Student: The target is flavodoxin: MKTAVIYWSGTGNTEAMANAVAEGSGVTAVQVSSFEGDVSEFDALALGCPAMGAEELEDTEFEPFFSGIEGKISGKKIALFGSYDWGDGEWMRLWAERVKSAGAEIVNGEGLIANNTPDDEAIAKCRELGKKLV

The starting minibinder is: QNVAGMSRAEREAEIERYQRLYAREEEDVIRLVAEFEREGTPESREKIAKLQAWFPDFTAQIARLIAALRQ

This is the structural model for those sequences.
């Protein structure tokens, strides 16, 4: 199974999660701004984006990327992950609904979230999530 | 972030990125507080309290990240 881990991170929390997911999948995490491939080439995608202030995906780099691939992910295995600060996970619930509406399978159900800096347990869950994508 | 492996130009670009992130989050806090005040529900008031408690911590975090890049 060919897997990509693609993410955006503001202060590094989601980046730490992305690196752990990628370790579990045996790949290297790629920042969304550096991703040059075609997502149709991958069987599975792990996508990471933190909650932004309005419970949205990051709107300058990640949202344009995700909107651009929504029509290409039907039938794919998708893992979702990210960190949040003050909220309660609403951005992930909204994001998961978009992924399901696009016809993709979310392998981790509701997405994997961590409040603030991911602790050792959150990092371990990210590695296990990455293993599910191989 | 790996400051030891960054050129001066890379450090300066990262500082600017953190400054833009901070400005964006500050603008979002202002807008969200106003929105939650208009809603006026107990849940909205709790969200305001969370935002206002969080924002000083975020400010301090950004300041530390920038300081590390300036050494």
């Amino acid at each position: 199974m060919k897997t990509a881990v693609i993410y955006w991170s503001g202060t590094g929390n989601t980046e730490a999660m992305a690196n752990a997911v990628a370790e579990g999948s045996g790949v290297t995490a790629v920042q969304v701004s550096s991703f040059e491939g075609d997502v149709s080439e991958f069987d599975a995608l792990a996508l990471g984006c933190p909650a932004m202030g309005a419970e949205e995906l990051e709107d300058t780099e990640f949202e344009p990327f995700f909107s651009g691939i929504e029509g290409k992910i039907s039938g794919k295995k998708i893992a979702l992950f990210g960190s949040y600060d003050w909220g309660d996970g609403e951005w992930m619930r909204l994001w998961a609904e978009r992924v399901k509406s696009a016809g993709a399978e979310i392998v981790n159900g509701e997405g994997l979230i961590a409040n603030n800096t991911p602790d050792d347990e959150a990092i371990a869950k990210c590695r296990e999530l990455g293993k599910k994508l191989v | 972030q790996n400051v030891a492996g960054m050129s001066r130009a890379e450090r300066e670009a990262e500082i600017e990125r953190y400054q833009r992130l901070y400005a964006r989050e500050e603008e979002d806090v202002i807008r969200l507080v106003a929105e939650f005040e208009r809603e006026g529900t107990p849940e909205s008031r709790e969200k305001i309290a969370k935002l206002q408690a969080w924002f000083p911590d975020f400010t301090a975090q950004i300041a530390r990240l920038i300081a590390a890049l300036r050494q």

Tutor: None of these binders has been made or tested; all structures and binding effects are predictions.

Student: The first step is p.Glu25Ser + p.Leu51Val. In the binder, Glu25 grazes target Met52 and Gly53, and Leu51 rests against target Trp86. Would this variant be a stronger or weaker candidate?

Tutor: Much weaker, the predictions suggest, with no reliable bound arrangement. Valine may be too short to cover target Trp86, though either edit could be responsible.

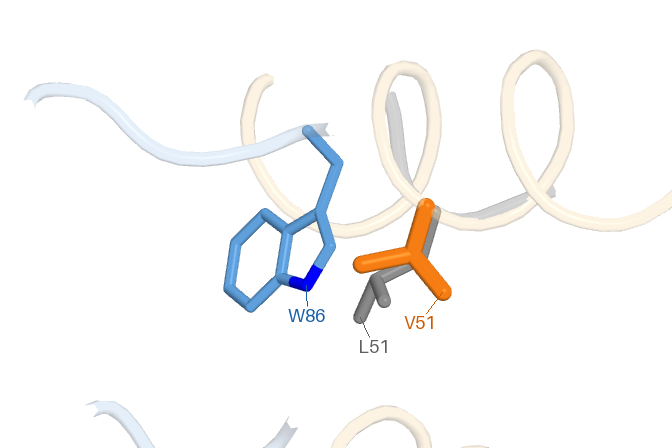
Binder edit p.Leu51Val is overlaid on the earlier pose beside target Trp86, with the old side chain gray, the new orange and the target blue. In every panel, a dashed line is a polar contact in that particular model; the text goes by what most predictions agree on, which may be fewer bonds.

Student: Binder Asp28 brushes target Gly53, while Leu32 lies against target Gly53 and Ala54. Assess whether p.Asp28Met + p.Leu32Lys damages binding.

Tutor: It does; predicted binding suffers. Met28 settles against target Gly53, but Lys32 retains only target Ala54. A charged side chain may suit this small nonpolar patch poorly.

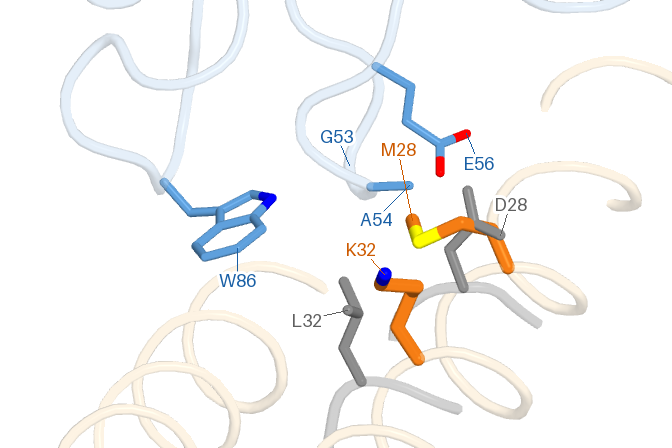
Edits p.Asp28Met + p.Leu32Lys appear with target Gly53, Ala54, Glu56 and Trp86.

Student: Does p.Asp28Gly + p.Leu65Arg make the association less stable? Binder Asp28 skims target Gly53, and Leu65 meets target Thr11.

Tutor: Yes, far less stable in the prediction, which cannot place the binder confidently. Glycine may loosen the first helix, and arginine may spoil a nonpolar contact on the second.

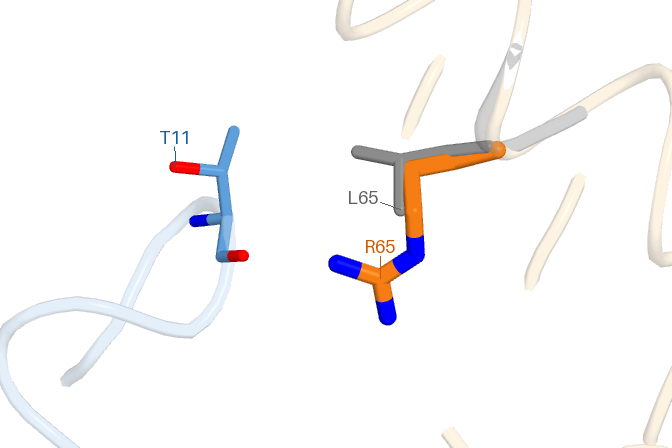
Edit p.Leu65Arg is overlaid on the earlier pose near target Thr11.

Student: Binder Arg24 forms salt bridges with target Glu58 and Asp59, and Leu32 covers target Gly53 and Ala54. Would skipping p.Arg24Ile + p.Leu32Val mean missing a better binder?

Tutor: Yes, it is predicted to bind better and becomes the reference, the design that later steps build on and are compared with. Ile24 has no lasting contact, while Val32 keeps both partners. Binder Arg31 and Lys47 gain salt bridges to target Glu56 and Glu90, respectively, though Lys50 eases away from target Trp86. Perhaps the binder settles differently, and the new charge pairs outweigh the old.

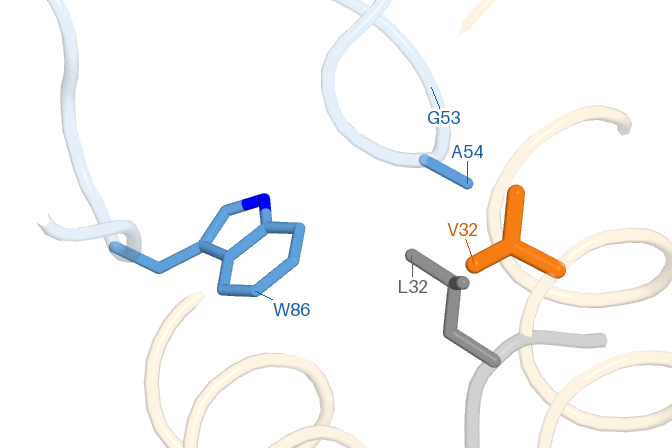
Edit p.Leu32Val appears with target Gly53, Ala54 and Trp86.

Student: Binder Glu35 sits near target Glu56, and Lys50 now only grazes target Trp86. Statement: p.Glu35Gln + p.Lys50Arg would impair recognition. True?

Tutor: Not true; predicted recognition improves, and both edits join the reference. Gln35 brushes target Ala54, while Arg50 lies against target Trp86 and hydrogen-bonds to its backbone. Relief of repulsion between the glutamates and the new hydrogen bond could both contribute.

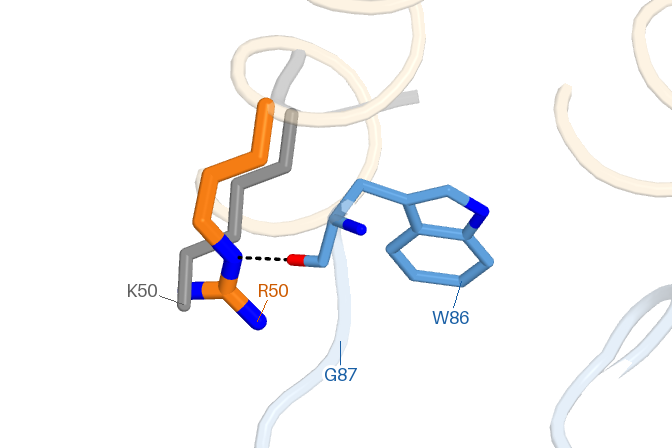
Edit p.Lys50Arg appears with target Trp86 and Gly87.

Student: Binder Val32 contacts target Gly53 and Ala54, while Ala60 has no steady partner. Is p.Val32Leu + p.Ala60Glu a stronger or weaker candidate?

Tutor: Weaker, as modelled. Leu32 keeps only target Gly53, Glu60 finds no partner, and binder Arg31 loses its salt bridge. The longer leucine may displace that target loop, or the added negative charge may be unwelcome on an acidic target.

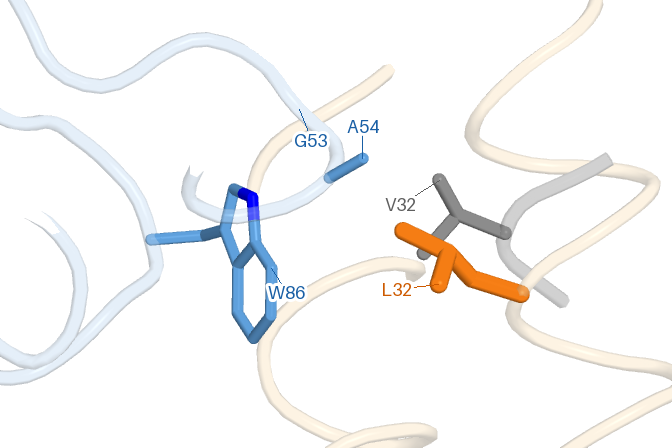
Edit p.Val32Leu appears with target Gly53, Ala54 and Trp86.

Student: In the reference, binder Asp28 rests on target Gly53, and Phe36 on target Trp86. Assess whether p.Asp28Ser + p.Phe36Tyr damages binding.

Tutor: It doesn't; predicted binding is about the same, and the reference stays. Ser28 only skims target Gly53, while Tyr36 still meets target Trp86, probably because the aromatic ring is preserved.

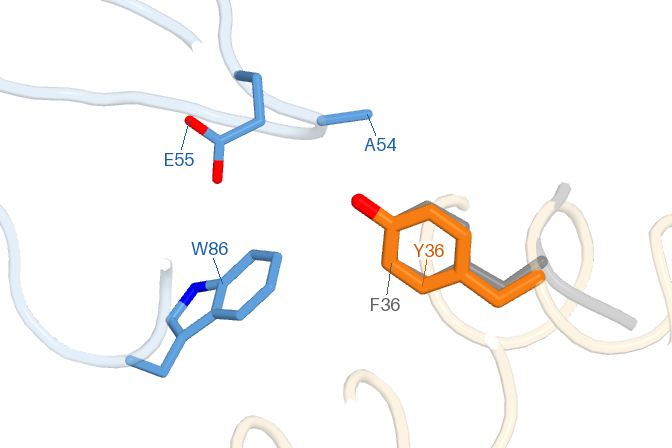
Edit p.Phe36Tyr appears with target Ala54, Glu55 and Trp86.

Student: Binder Leu21 sits against target Gly10. Binder Trp54 contacts target Asp85 and Trp86, hydrogen-bonding to the aspartate. Does p.Leu21Tyr + p.Trp54Val destabilize the association?

Tutor: Yes, it is predicted to be much less stable, with no dependable placement. Valine lacks tryptophan's broad ring and hydrogen-bond donor, and tyrosine may crowd the target's Gly10 loop.

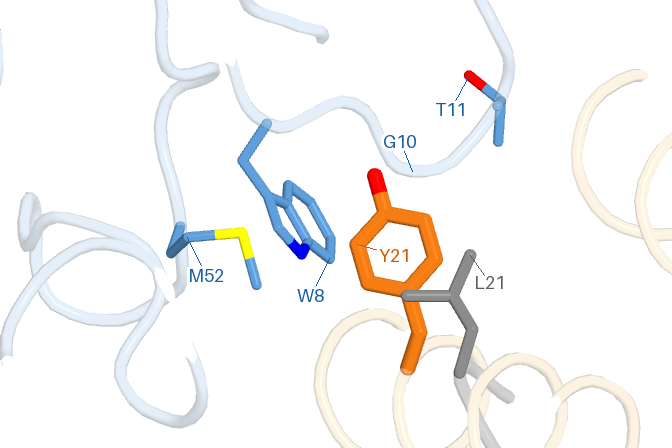
Edit p.Leu21Tyr appears with target Trp8, Gly10, Thr11 and Met52.

Student: Binder Gln35 brushes target Ala54, and Gln61 leans on target Thr11. If I drop p.Gln35His + p.Gln61Ser, do I miss a better binder?

Tutor: No, drop it; computed binding declines. His35 keeps the glancing contact, but Ser61 loses target Thr11, and binder Asp28 no longer nestles against target Gly53. Serine is plausibly too short to span the gap.

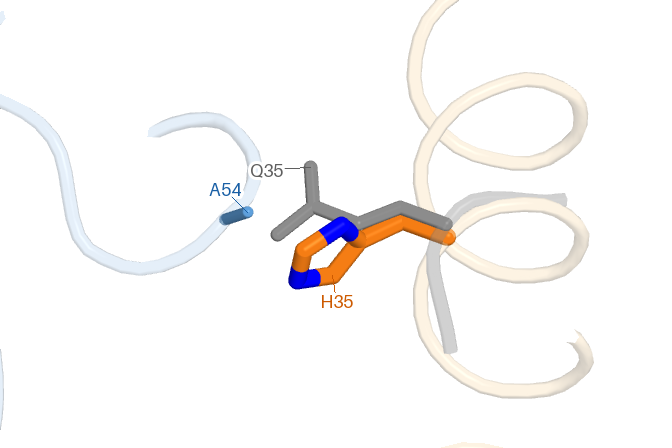
Edit p.Gln35His appears with target Ala54.

Student: Binder Leu21 covers target Gly10, and Glu25 grazes target Met52. Is it true that p.Leu21His + p.Glu25Ile would impair recognition?

Tutor: True, and severely, according to the prediction. No convincing complex emerges, so contacts cannot explain it, though polar histidine may be a poor substitute for leucine.

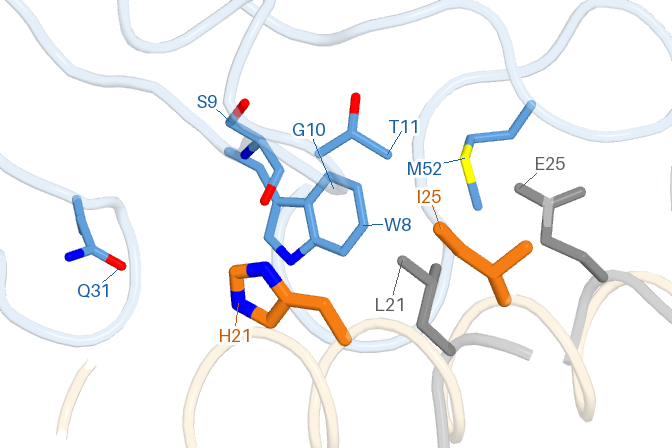
Edits p.Leu21His + p.Glu25Ile appear with target Trp8, Gly10, Thr11 and Met52.

Student: Binder Phe36 and Arg50 both touch target Trp86, with Arg50 also bonding to its backbone. Would p.Phe36Val + p.Arg50Tyr be stronger or weaker?

Tutor: Far weaker, it seems from the prediction, which leaves the binding position uncertain. Losing both the phenyl ring and arginine's hydrogen bond probably dismantles the pocket around target Trp86.

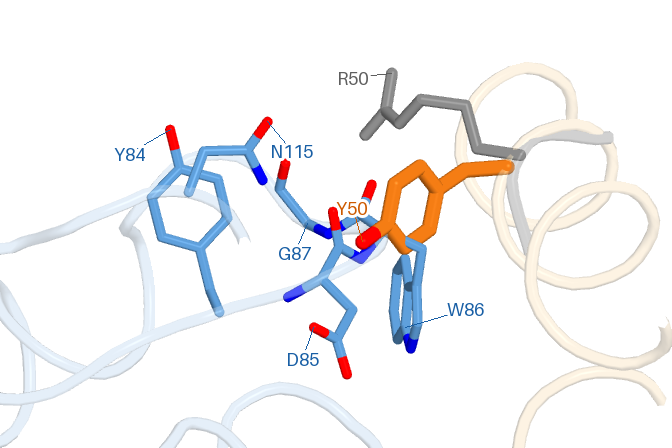
Edit p.Arg50Tyr is overlaid on the earlier pose near target Asp85, Trp86 and Gly87.

Student: Assess whether p.Leu21Phe + p.Gln35Lys damages binding. Binder Leu21 meets target Gly10, and Gln35 skims target Ala54.

Tutor: It does; modelled binding suffers greatly. Phe21 spreads across target Trp8, Gly10, Thr11 and Met52, and binder Arg17 and Glu25 gain hydrogen bonds to the target backbone. But Lys35 has no partner, Val32 loses target Gly53, and Lys47 loses target Glu90. The larger ring may shift the binder, adding local contacts at the expense of distant ones.

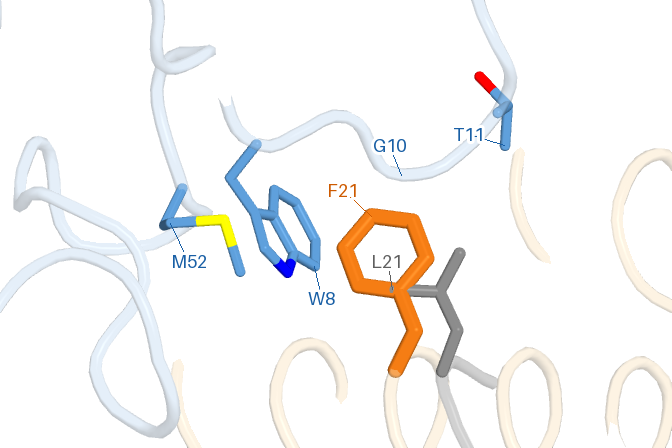
Edit p.Leu21Phe appears with target Trp8, Gly10, Thr11 and Met52.

Student: Binder Arg31 pairs with target Glu56, and Arg50 holds target Trp86. Does p.Arg31Leu + p.Arg50His make the association less stable?

Tutor: Yes, predicted stability falls sharply. Leu31 makes no lasting contact, His50 scarcely reaches target Trp86, and binder Lys47 slips off that tryptophan. The lost salt bridge and backbone hydrogen bond likely both matter.

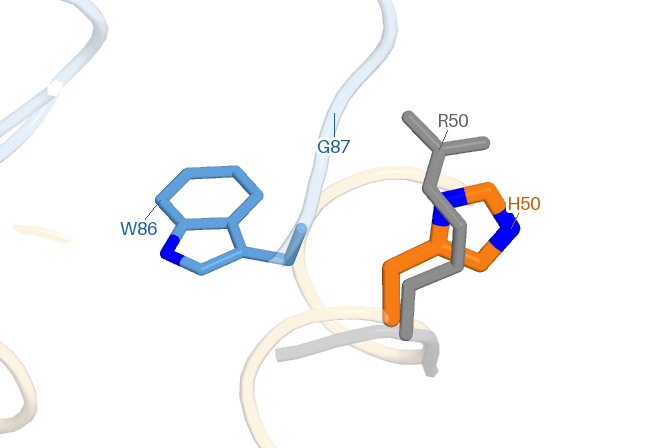
Edit p.Arg50His appears with target Trp86 and Gly87.

Student: Binder Leu21 rests on target Gly10, and Leu51 on target Trp86. Would leaving out p.Leu21Tyr + p.Leu51Phe cost me a better binder?

Tutor: No, expected binding declines steeply. Tyr21 reaches target Trp8, Gly10, Thr11 and Met52, and Phe51 still meets target Trp86. These contacts don't explain the decline, though the rings may be too bulky for sites that fit leucine.

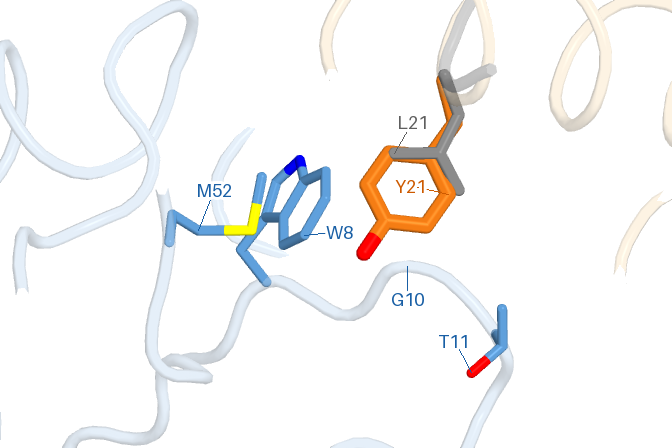
Edit p.Leu21Tyr appears with target Trp8, Gly10, Thr11 and Met52.

Student: Binder Trp54 engages target Asp85 and Trp86, and Leu65 touches target Thr11. Statement: p.Trp54Asn + p.Leu65Tyr would impair recognition. True?

Tutor: True; predicted recognition is far poorer, with no trustworthy bound structure. Asparagine can donate a hydrogen bond but probably cannot replace tryptophan's reach and surface. Tyrosine may also fit badly against target Thr11.

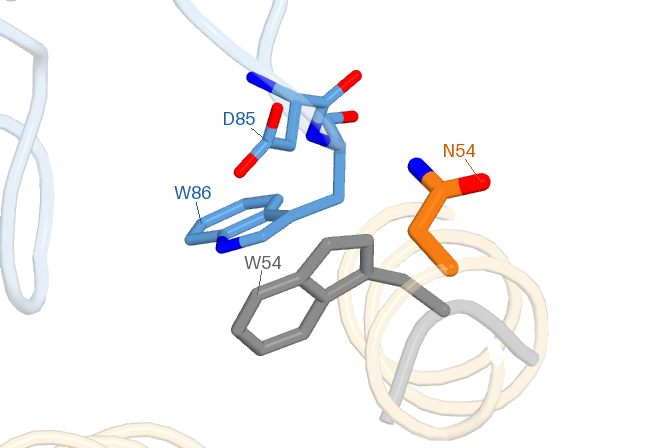
Edit p.Trp54Asn is overlaid on the earlier pose near target Asp85 and Trp86.

Student: Binder Val32 lies on target Gly53 and Ala54, and Leu51 on target Trp86. Is p.Val32Trp + p.Leu51Met stronger or weaker?

Tutor: Much weaker, as computed. Both positions keep their partners, but binder Arg31 loses target Glu56. That also happens with leucine at binder position 32, suggesting that bulk there holds the charges apart, though methionine may contribute.

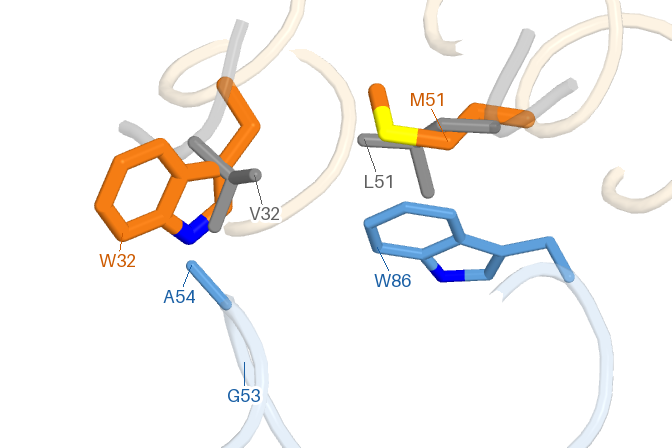
Edits p.Val32Trp + p.Leu51Met appear with target Gly53, Ala54 and Trp86.

Student: Binder Phe36 and Arg50 both sit against target Trp86. Assess whether p.Phe36Asp + p.Arg50Ala damages binding.

Tutor: It does; predicted binding suffers badly, and no clear docking position emerges. Alanine cannot make arginine's hydrogen bond, and aspartate puts negative charge where a nonpolar ring is probably needed.

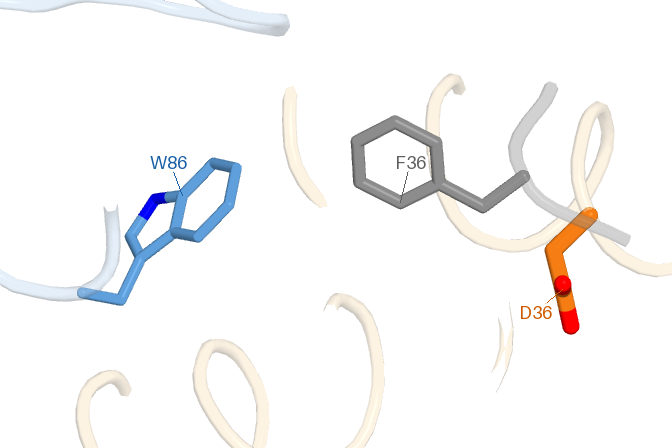
Edit p.Phe36Asp is overlaid on the earlier pose beside target Trp86.

Student: Which design comes out best?

Tutor: The predictions favor the reference carrying p.Arg24Ile + p.Leu32Val + p.Glu35Gln + p.Lys50Arg: QNVAGMSRAEREAEIERYQRLYAIEEEDVIRVVAQFEREGTPESREKIARLQAWFPDFTAQIARLIAALRQ

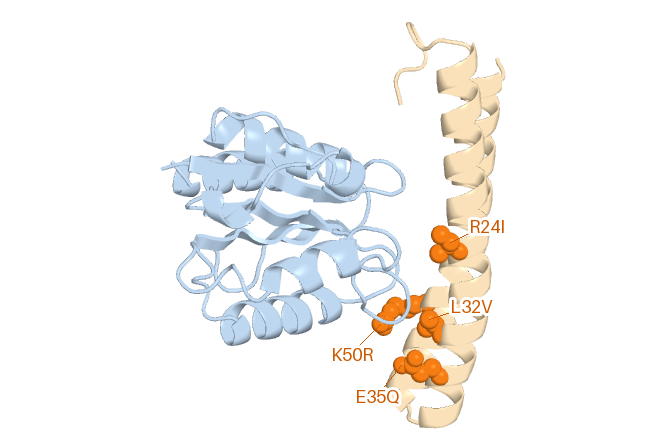
The final complex shows the target in pale blue and the binder in pale orange, with side chains changed from the start as orange spheres.

Student: What does this target want from a binder?

Tutor: The predictions favor enclosing target Trp86 with binder Phe36, Lys47, Arg50, Leu51 and Trp54. That means an aromatic ring at 36, where tyrosine also seems tolerated, leucine at 51, arginine at 50 for the backbone hydrogen bond, and tryptophan at 54 to reach target Asp85.

Along the other target loops, they favor modest side chains: binder Val32 on target Gly53 and Ala54, binder Leu21 on target Gly10, and binder Gln61 and Leu65 on target Thr11. They also favor positive binder residues at 31 and 47, facing target Glu56 and Glu90, with neutral glutamine at 35.

They disfavor rings at binder position 21, bulk at 32, and small replacements around target Trp86. Because the edits come in pairs, each single-position preference remains an inference.